The target is an MFS transporter from Actinomycetes, possibly just one domain of it.

Target sequence: MHWPAPVMVLDPSASTGPVLVTVEYRVPADHADAFTDAMEAVGRSRLRTGALRWDLFRDGSQPDTYLEVFAVAPWEEHERQHSGRLTGYDRSAEEKARSLLDPGHPFKVSHYLPARRNSG

Starting nanobody (both chains numbered sequentially): EVQLVESGGGLVQTGDSLRLSCAASGSGYPILLAAWFRQAPGKQRELVARVSAYVPTKYADFAKVRFTISRDTAKQTVYLQMSSLRPEDTAVYYCAVIDIVGSYWGQGTQVTVSS

Folding the sequences together gives this model.
Amino acid sequence: MHWPAPVMVLDPSASTGPVLVTVEYRVPADHADAFTDAMEAVGRSRLRTGALRWDLFRDGSQPDTYLEVFAVAPWEEHERQHSGRLTGYDRSAEEKARSLLDPGHPFKVSHYLPARRNSG
Amino acid sequence: EVQLVESGGGLVQTGDSLRLSCAASGSGYPILLAAWFRQAPGKQRELVARVSAYVPTKYADFAKVRFTISRDTAKQTVYLQMSSLRPEDTAVYYCAVIDIVGSYWGQGTQVTVSS
Repeated sequence: MHWPAPVMVLDPSASTGPVLVTVEYRVPADHADAFTDAMEAVGRSRLRTGALRWDLFRDGSQPDTYLEVFAVAPWEEHERQHSGRLTGYDRSAEEKARSLLDPGHPFKVSHYLPARRNSG
Repeated sequence: EVQLVESGGGLVQTGDSLRLSCAASGSGYPILLAAWFRQAPGKQRELVARVSAYVPTKYADFAKVRFTISRDTAKQTVYLQMSSLRPEDTAVYYCAVIDIVGSYWGQGTQVTVSS
């Protein structure tokens, strides 16, 4: 899914490598299977709309904590930042996943750029 | 930007009813998941009830008979109807909301039940 453009100190379009997007979720144990199923559909949607890879992990020491990780090309992240328009997303899958979270624990989105600027 | 405003708390007597409200403002996105939590002095915050667009409503054991969570999607407002109140229900009650872009907490509303 594309969400509203985050506030970024670094310009993603200035990078030559992919942008890594992470989303941390807390999921009640009795929702684990439903959440994983919904997130598989989310993952397919992200790949369909340009993600270079997609993975979902559980925290080995906090089993209710999940980390979604996907990489996007720099220009595509730049467009997401500026357009705000949702294209090709399976919005219903992402809404389902959000509805399964622990409402007492905020989910968190982070964007990581390559540590070095490789071309210029 | 999104603000949750809880209201409806106060000082009441054992056996009374109260209706708590949680109004979400500043967001154009539908509420996907909403919940009420409470925290009594010296205790950890605990779930009272949650309501979702996609999954069945859930209540804590202490709330199943006496409390009802509901929502008015047109007003972006979540309610907690509390009946047959007891002194052990004394707590600050907090609203929590998730939409497609974020997670939000209210500032809390005090409920005090005297004997």

All the structures and binding effects here are computed, and none has been measured.

The first mutant is Y54Q+I100Y. In the starting design, our baseline, CDR2's Y54 hydrogen-bonds to target E95 and lies against E95, K96 and S99. CDR3's I100 contacts target E94 and E95, with a backbone hydrogen bond to R98. The predicted effect on binding is strongly unfavorable. No reliable pose emerges, so there are no new contacts to read. Losing one ring's broad contact with the target helix could hurt, as could crowding in another.

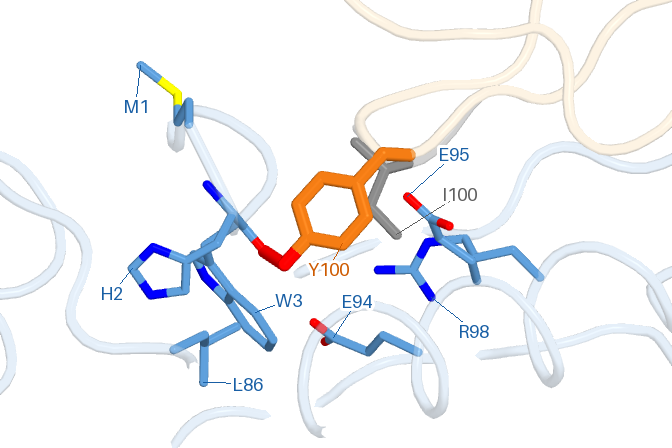
I100Y near target E94, E95 and R98, with the old side chain gray, the new one orange and target residues blue. Dashes in these pictures mark polar contacts in a single prediction; only those that persist from model to model count as bonds in the text.

Next is I98W+I100V, both in CDR3. Binder I98 sits against target R98, L101 and F107, while I100 covers E94 and E95. Assuming the binder acquires both edits, the complex is expected to be far less stable. The model cannot place this mutant with confidence. Tryptophan may be too big for its site and valine too short, but the pair doesn't separate those ideas.

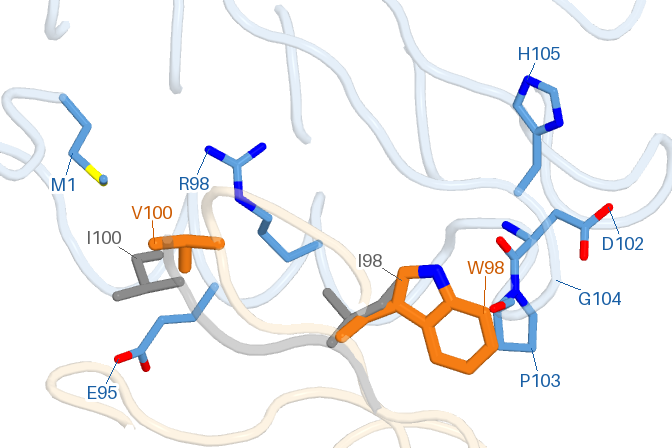
I98W+I100V overlaid on the baseline pose, near target E95, R98 and P103.

I100T+G102L changes that same contact with target E94 and E95, plus a CDR3 glycine that only grazes target F107. This variant shows much poorer predicted binding and has no dependable pose. Threonine gives up hydrophobic surface, and leucine may restrict a loop that relies on glycine's flexibility.

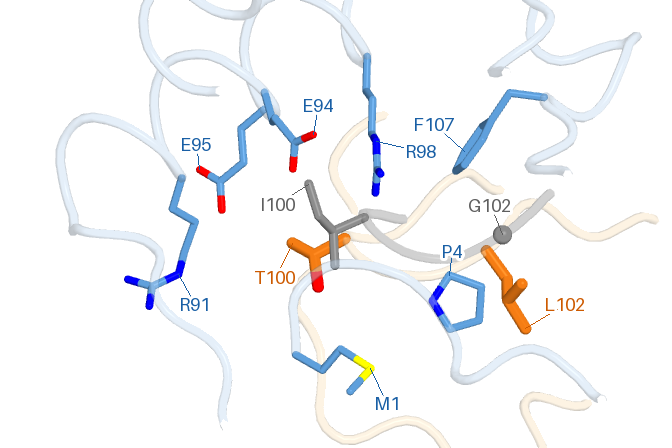
I100T+G102L with target E94, E95, R98 and F107.

In L32R+Y54H, the CDR1 leucine starts out against target E95 and R98, and the tyrosine against E95, K96 and S99. In this model, the pair appears to leave the binder far worse at binding, with its placement uncertain. Arginine could pair with target E95, but it also brings positive charge close to R98. Histidine may not reproduce tyrosine's reach.

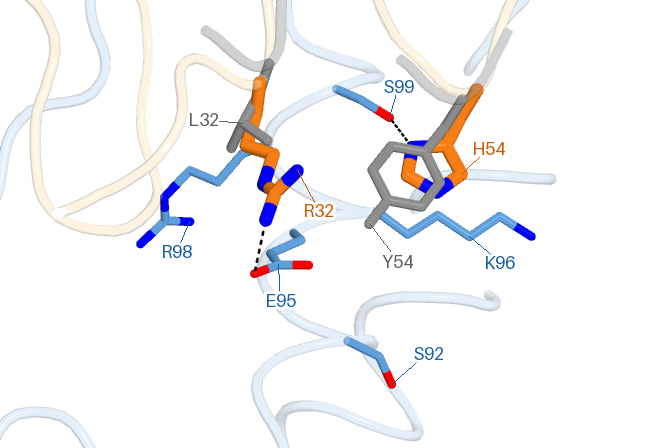
L32R+Y54H with target E95, K96, R98 and S99.

R50Q+Y54K replaces two CDR2 hydrogen-bonding residues: R50 bonds to target H31, and Y54 to target E95. The computed effect is strongly unfavorable, and no convincing complex forms. Glutamine may fall short of H31, and lysine offers no flat face to the helix. Every mutant lacking Y54 so far has fared badly, though always with a second edit present.

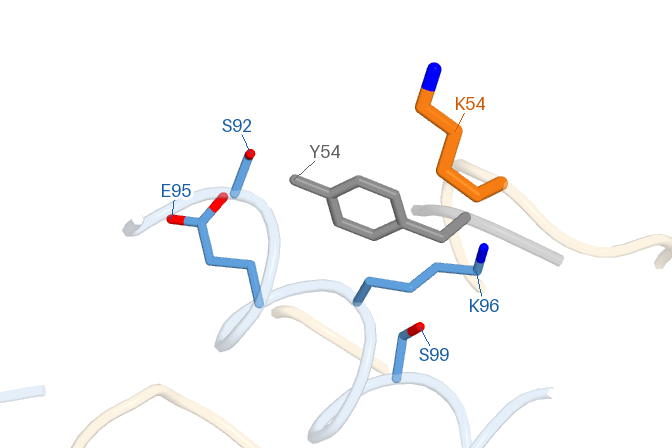
Y54K overlaid on the baseline pose, beside target E95, K96 and S99.

Now take I100T alone, again replacing the isoleucine on target E94 and E95. With this edit, the complex is predicted to be less stable. Threonine keeps the E95 contact and the backbone hydrogen bond to R98, but loses E94. That suggests the site rewards a longer nonpolar side chain, since even glutamates have carbon stems to lean on. The drop is smaller than with I100T+G102L, so G102L probably added damage of its own.

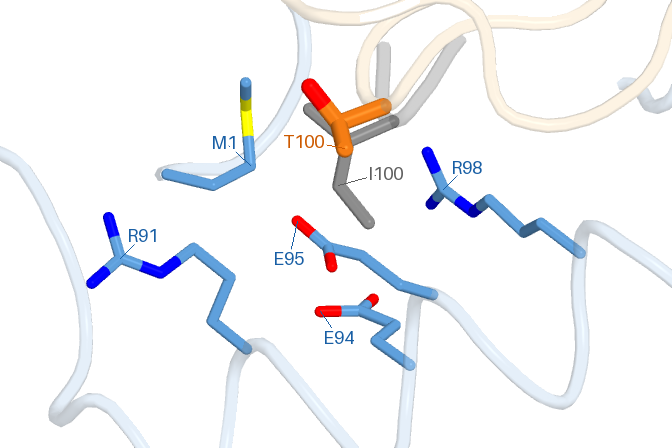
I100T with target R91, E94, E95 and R98.

L32D puts an acid in place of the CDR1 leucine touching target E95 and R98. The variant shows far poorer modelled binding, and its pose is unresolved. Aspartate might be repelled by E95. But arginine here also appeared in a poor mutant, so the simpler inference is that this position prefers hydrocarbon to either charge.

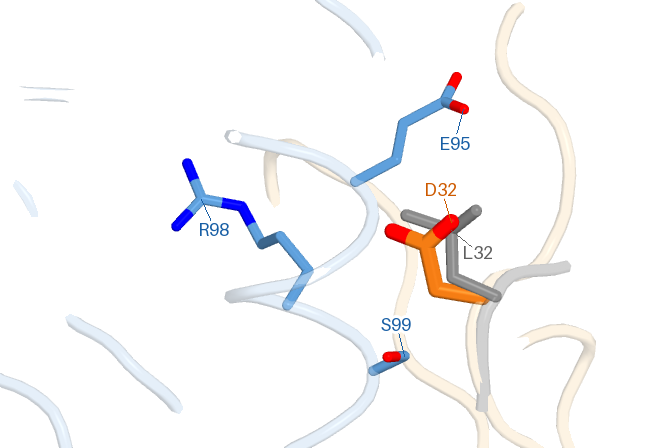
L32D overlaid on the baseline pose, next to target E95, R98 and S99.

I98Y swaps the CDR3 isoleucine nestled among target R98, L101 and F107. The edit appears to leave the modelled binder much worse at binding, with no trustworthy docking arrangement. Together with the earlier tryptophan mutant, this suggests there is too little room for an aromatic ring, however appealing stacking on F107 might seem.

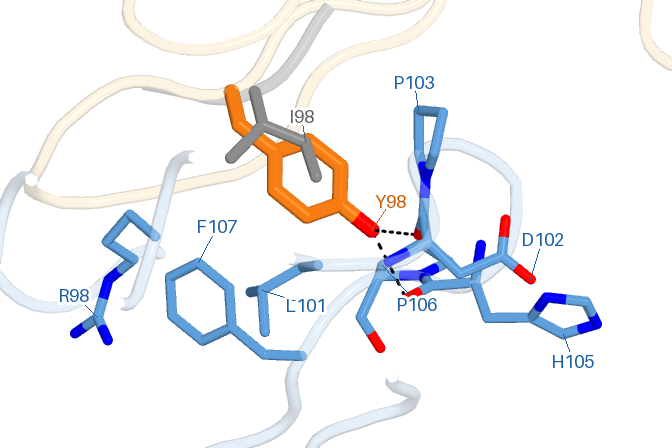
I98Y with target R98, L101, P103 and F107.

S52Q lengthens a CDR2 serine that only brushes target S99. The prediction is strongly unfavorable, and the binder finds no well-defined position. So faint an original contact doesn't explain the loss. The serine may occupy a tight space or help shape CDR2.

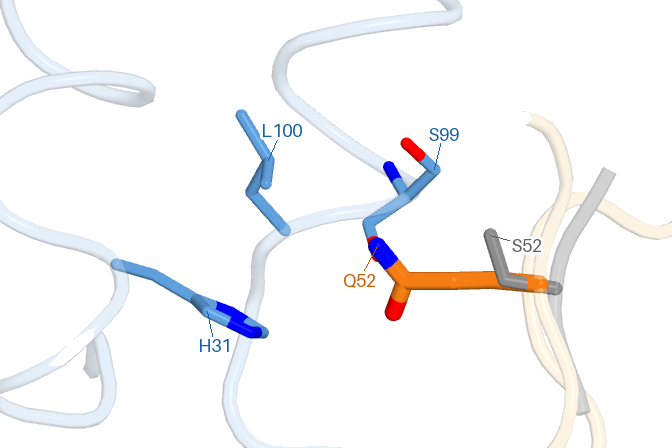
S52Q overlaid on the baseline pose, near target H31, S99 and L100.

Y29F+A35E edits CDR1 twice. Y29 has no persistent contact with the target, while A35 rests on target P103. Given both edits, the complex is expected to be much less stable, and the pose is uncertain. I would suspect the glutamate, which puts bulk and charge against a nonpolar proline ring, but neither edit is tested alone.

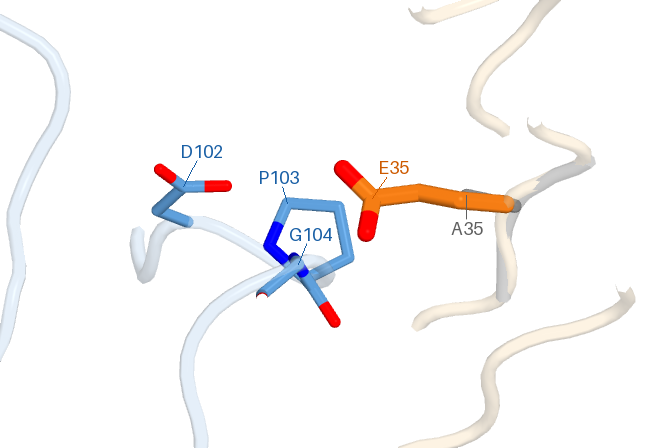
A35E overlaid on the baseline pose, beside target D102, P103 and G104.

S52Y+D99L changes two residues with marginal contacts: S52 near target S99, and CDR3's D99 near target R98 and F107. The variant shows much poorer predicted binding, without a credible pose. Tyrosine could crowd position 52, as glutamine may have done, and leucine could disturb CDR3 by removing a polar group.

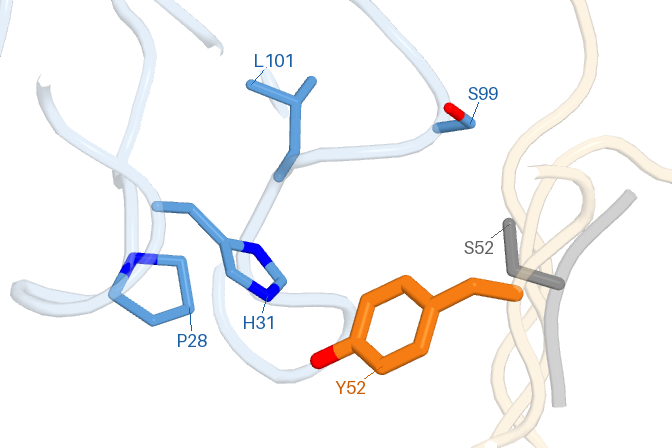
S52Y with target P28, H31, S99 and L101.

S52G+G102F removes the serine side chain skimming target S99 and adds a ring to the glycine near target F107. In the model, this leaves the binder far worse at binding, with no settled orientation. Crowding can't explain a glycine at 52, although extra loop flexibility might. Alternatively, phenylalanine may be responsible, since leucine at 102 also seemed costly.

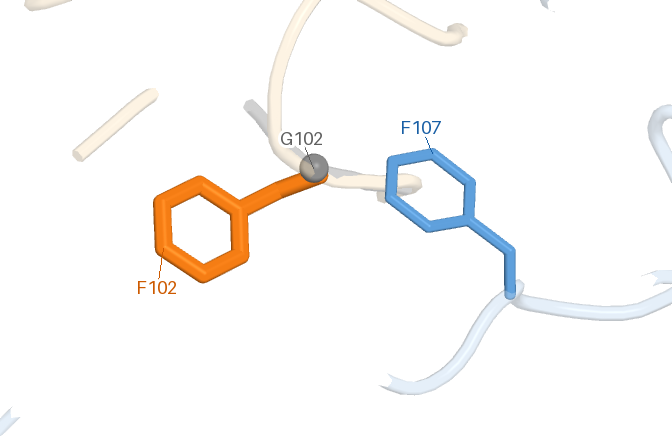
G102F overlaid on the baseline pose, next to target F107.

A53K+I100L combines a CDR2 alanine that makes no lasting target contact with the isoleucine on target E94 and E95. The predicted effect is favorable, and this becomes the baseline. Binder K53 forms a salt bridge with target E95. Binder L100 keeps isoleucine's contacts, including the backbone hydrogen bond to R98, and also reaches target R91. Both the charge pairing and leucine's more distant branch point plausibly help, but this mutant can't divide the credit.

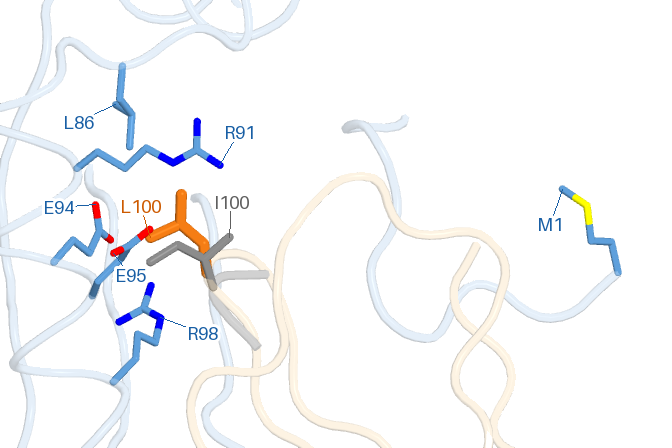
I100L with target R91, E94, E95 and R98.

On that baseline, L33W enlarges the CDR1 leucine lying against target S99, L101 and P103. If the binder takes this edit, the complex is predicted to be far less stable. No reliable pose is found. Leucine probably already fills the space where the target helix turns into a loop, leaving no room for an indole.

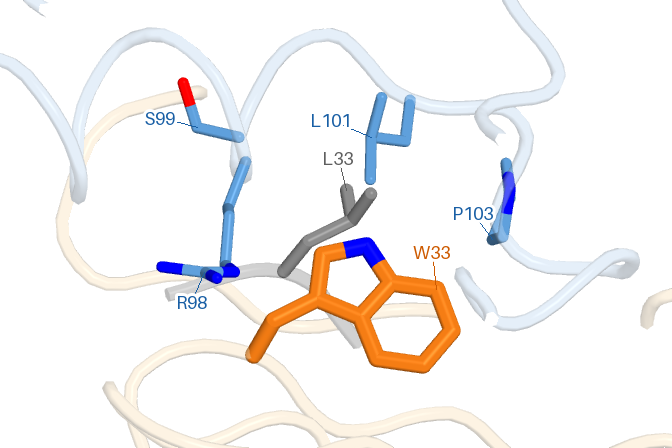
L33W with target R98, S99, L101 and P103.

D99N neutralizes the CDR3 aspartate at the fringe of target R98 and F107. The variant shows better predicted binding and becomes the baseline. Asparagine touches those residues just as lightly, so the contacts don't explain the gain. Shedding a negative charge near an acidic stretch of the target might help, as might a subtle change in the loop.

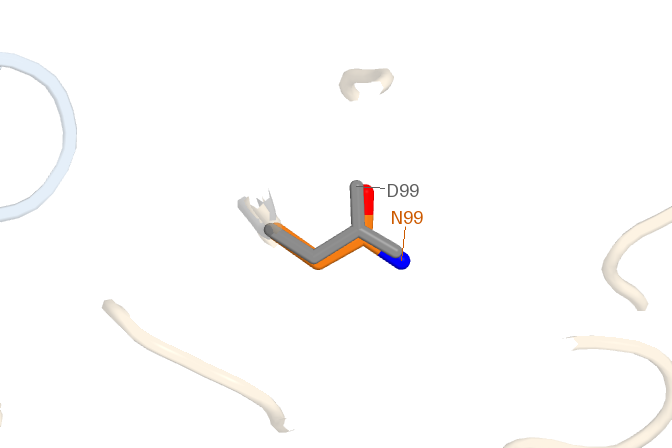
Close-up of D99N, with no target residue near enough to be drawn.

L32I+I98V reshapes the leucine on target E95 and R98 and trims the isoleucine on target R98, L101 and F107. In this model, the pair appears to leave the binder better at binding, and both edits are carried forward. Binder I32 adds a contact with target S99, while V98 keeps R98 and F107 but lets go of L101.

Other binder residues shift too. R50 trades its hydrogen bond to target H31 for bonds to the backbone of target S99 and L101, S52 settles against S99, and V101 loses target H2. The binder seems to seat itself more closely around the end of the helix, though neither edit can claim that alone.

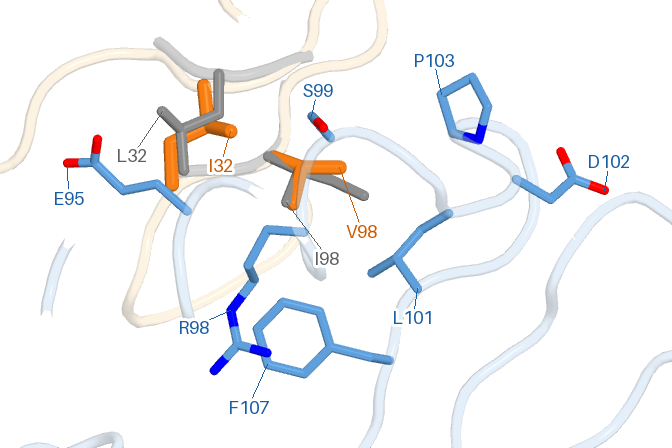
L32I+I98V with target E95, R98, S99, L101 and F107.

L33D+K53N replaces the leucine on target S99, L101 and P103 and the lysine paired with target E95. The computed result is strongly unfavorable, with no clear binding pose. Aspartate would put a charge against a largely nonpolar patch, and asparagine cannot form the salt bridge. Either could contribute.

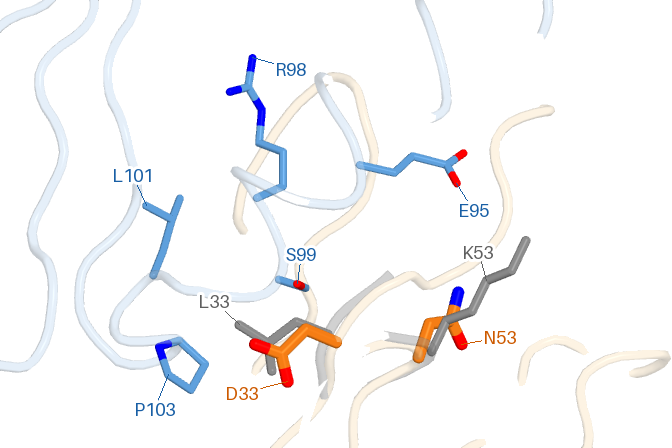
L33D+K53N with target E95, S99, L101 and P103.

I32L+L100I restores two starting residues. In the baseline, binder I32 touches target E95, R98 and S99, and binder L100 touches R91, E94 and E95. With these reversions, the complex is expected to be less stable. Position 32 loses target S99, and position 100 loses R91. Binder R50 leaves the backbone of S99 and L101, returning to H31 and touching P103, while binder V55 loses S99. Since V98 is still present, it apparently isn't enough to hold the shifted arrangement. These edits only swap isomers, so the likely issue is where each side chain branches.

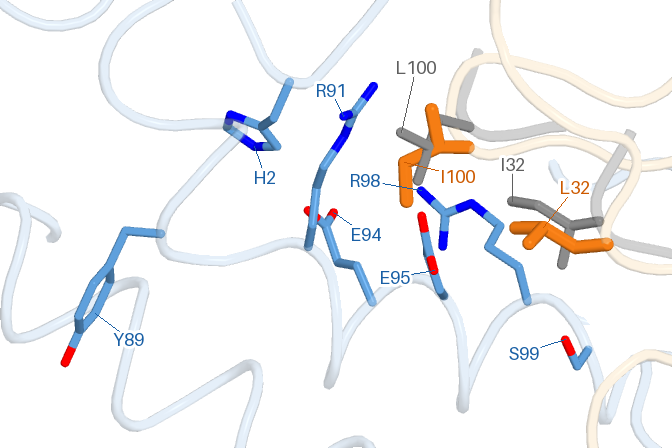
I32L+L100I with target R91, E94, E95, R98 and S99.

The best design overall is therefore L32I+A53K+I98V+D99N+I100L. Its predicted binding is far better than that of the start, and its interface is modelled with confidence.

Final sequence: EVQLVESGGGLVQTGDSLRLSCAASGSGYPIILAAWFRQAPGKQRELVARVSKYVPTKYADFAKVRFTISRDTAKQTVYLQMSSLRPEDTAVYYCAVVNLVGSYWGQGTQVTVSS

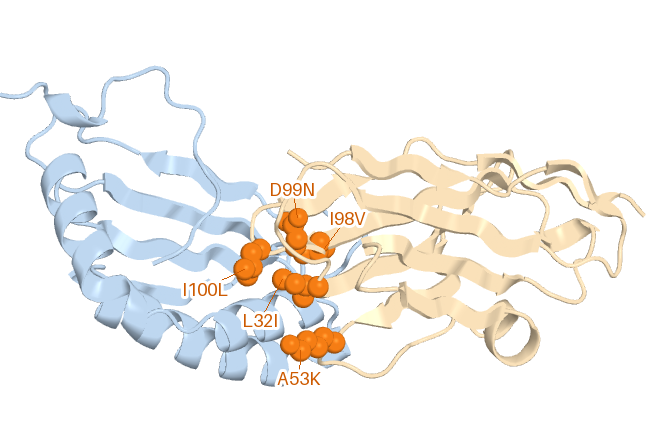
The final complex, with the target pale blue, the binder pale orange and side chains that differ from the start as orange spheres.

The predictions favor a binder that covers the target helix from R91 to L100 and the following loop through F107. Along the helix, they favor aliphatic side chains of the right shape: isoleucine at binder 32 and leucine at binder 100. Polar contacts complete the fit. Binder K53 and Y54 engage target E95, R50 bonds to the backbone of target S99 and L101, and the backbones of binder N99 and L100 bond to target R98. Neutral asparagine is preferred to aspartate at binder 99.

Against the loop, the modelled interface uses compact nonpolar residues: binder L33 and A35 at target P103, and V98 at F107. Framework F37 and W105 cover target G104, and binder S103 hydrogen-bonds to the backbone of F107, though those three positions were never varied.

The predictions argue most directly against large rings at binder 33 and 98, aspartate at 32, glutamine at 52 and threonine at 100. With less certainty, because the evidence comes from paired edits, they also discourage acids at binder 33 and 35 and replacing R50, Y54 or G102.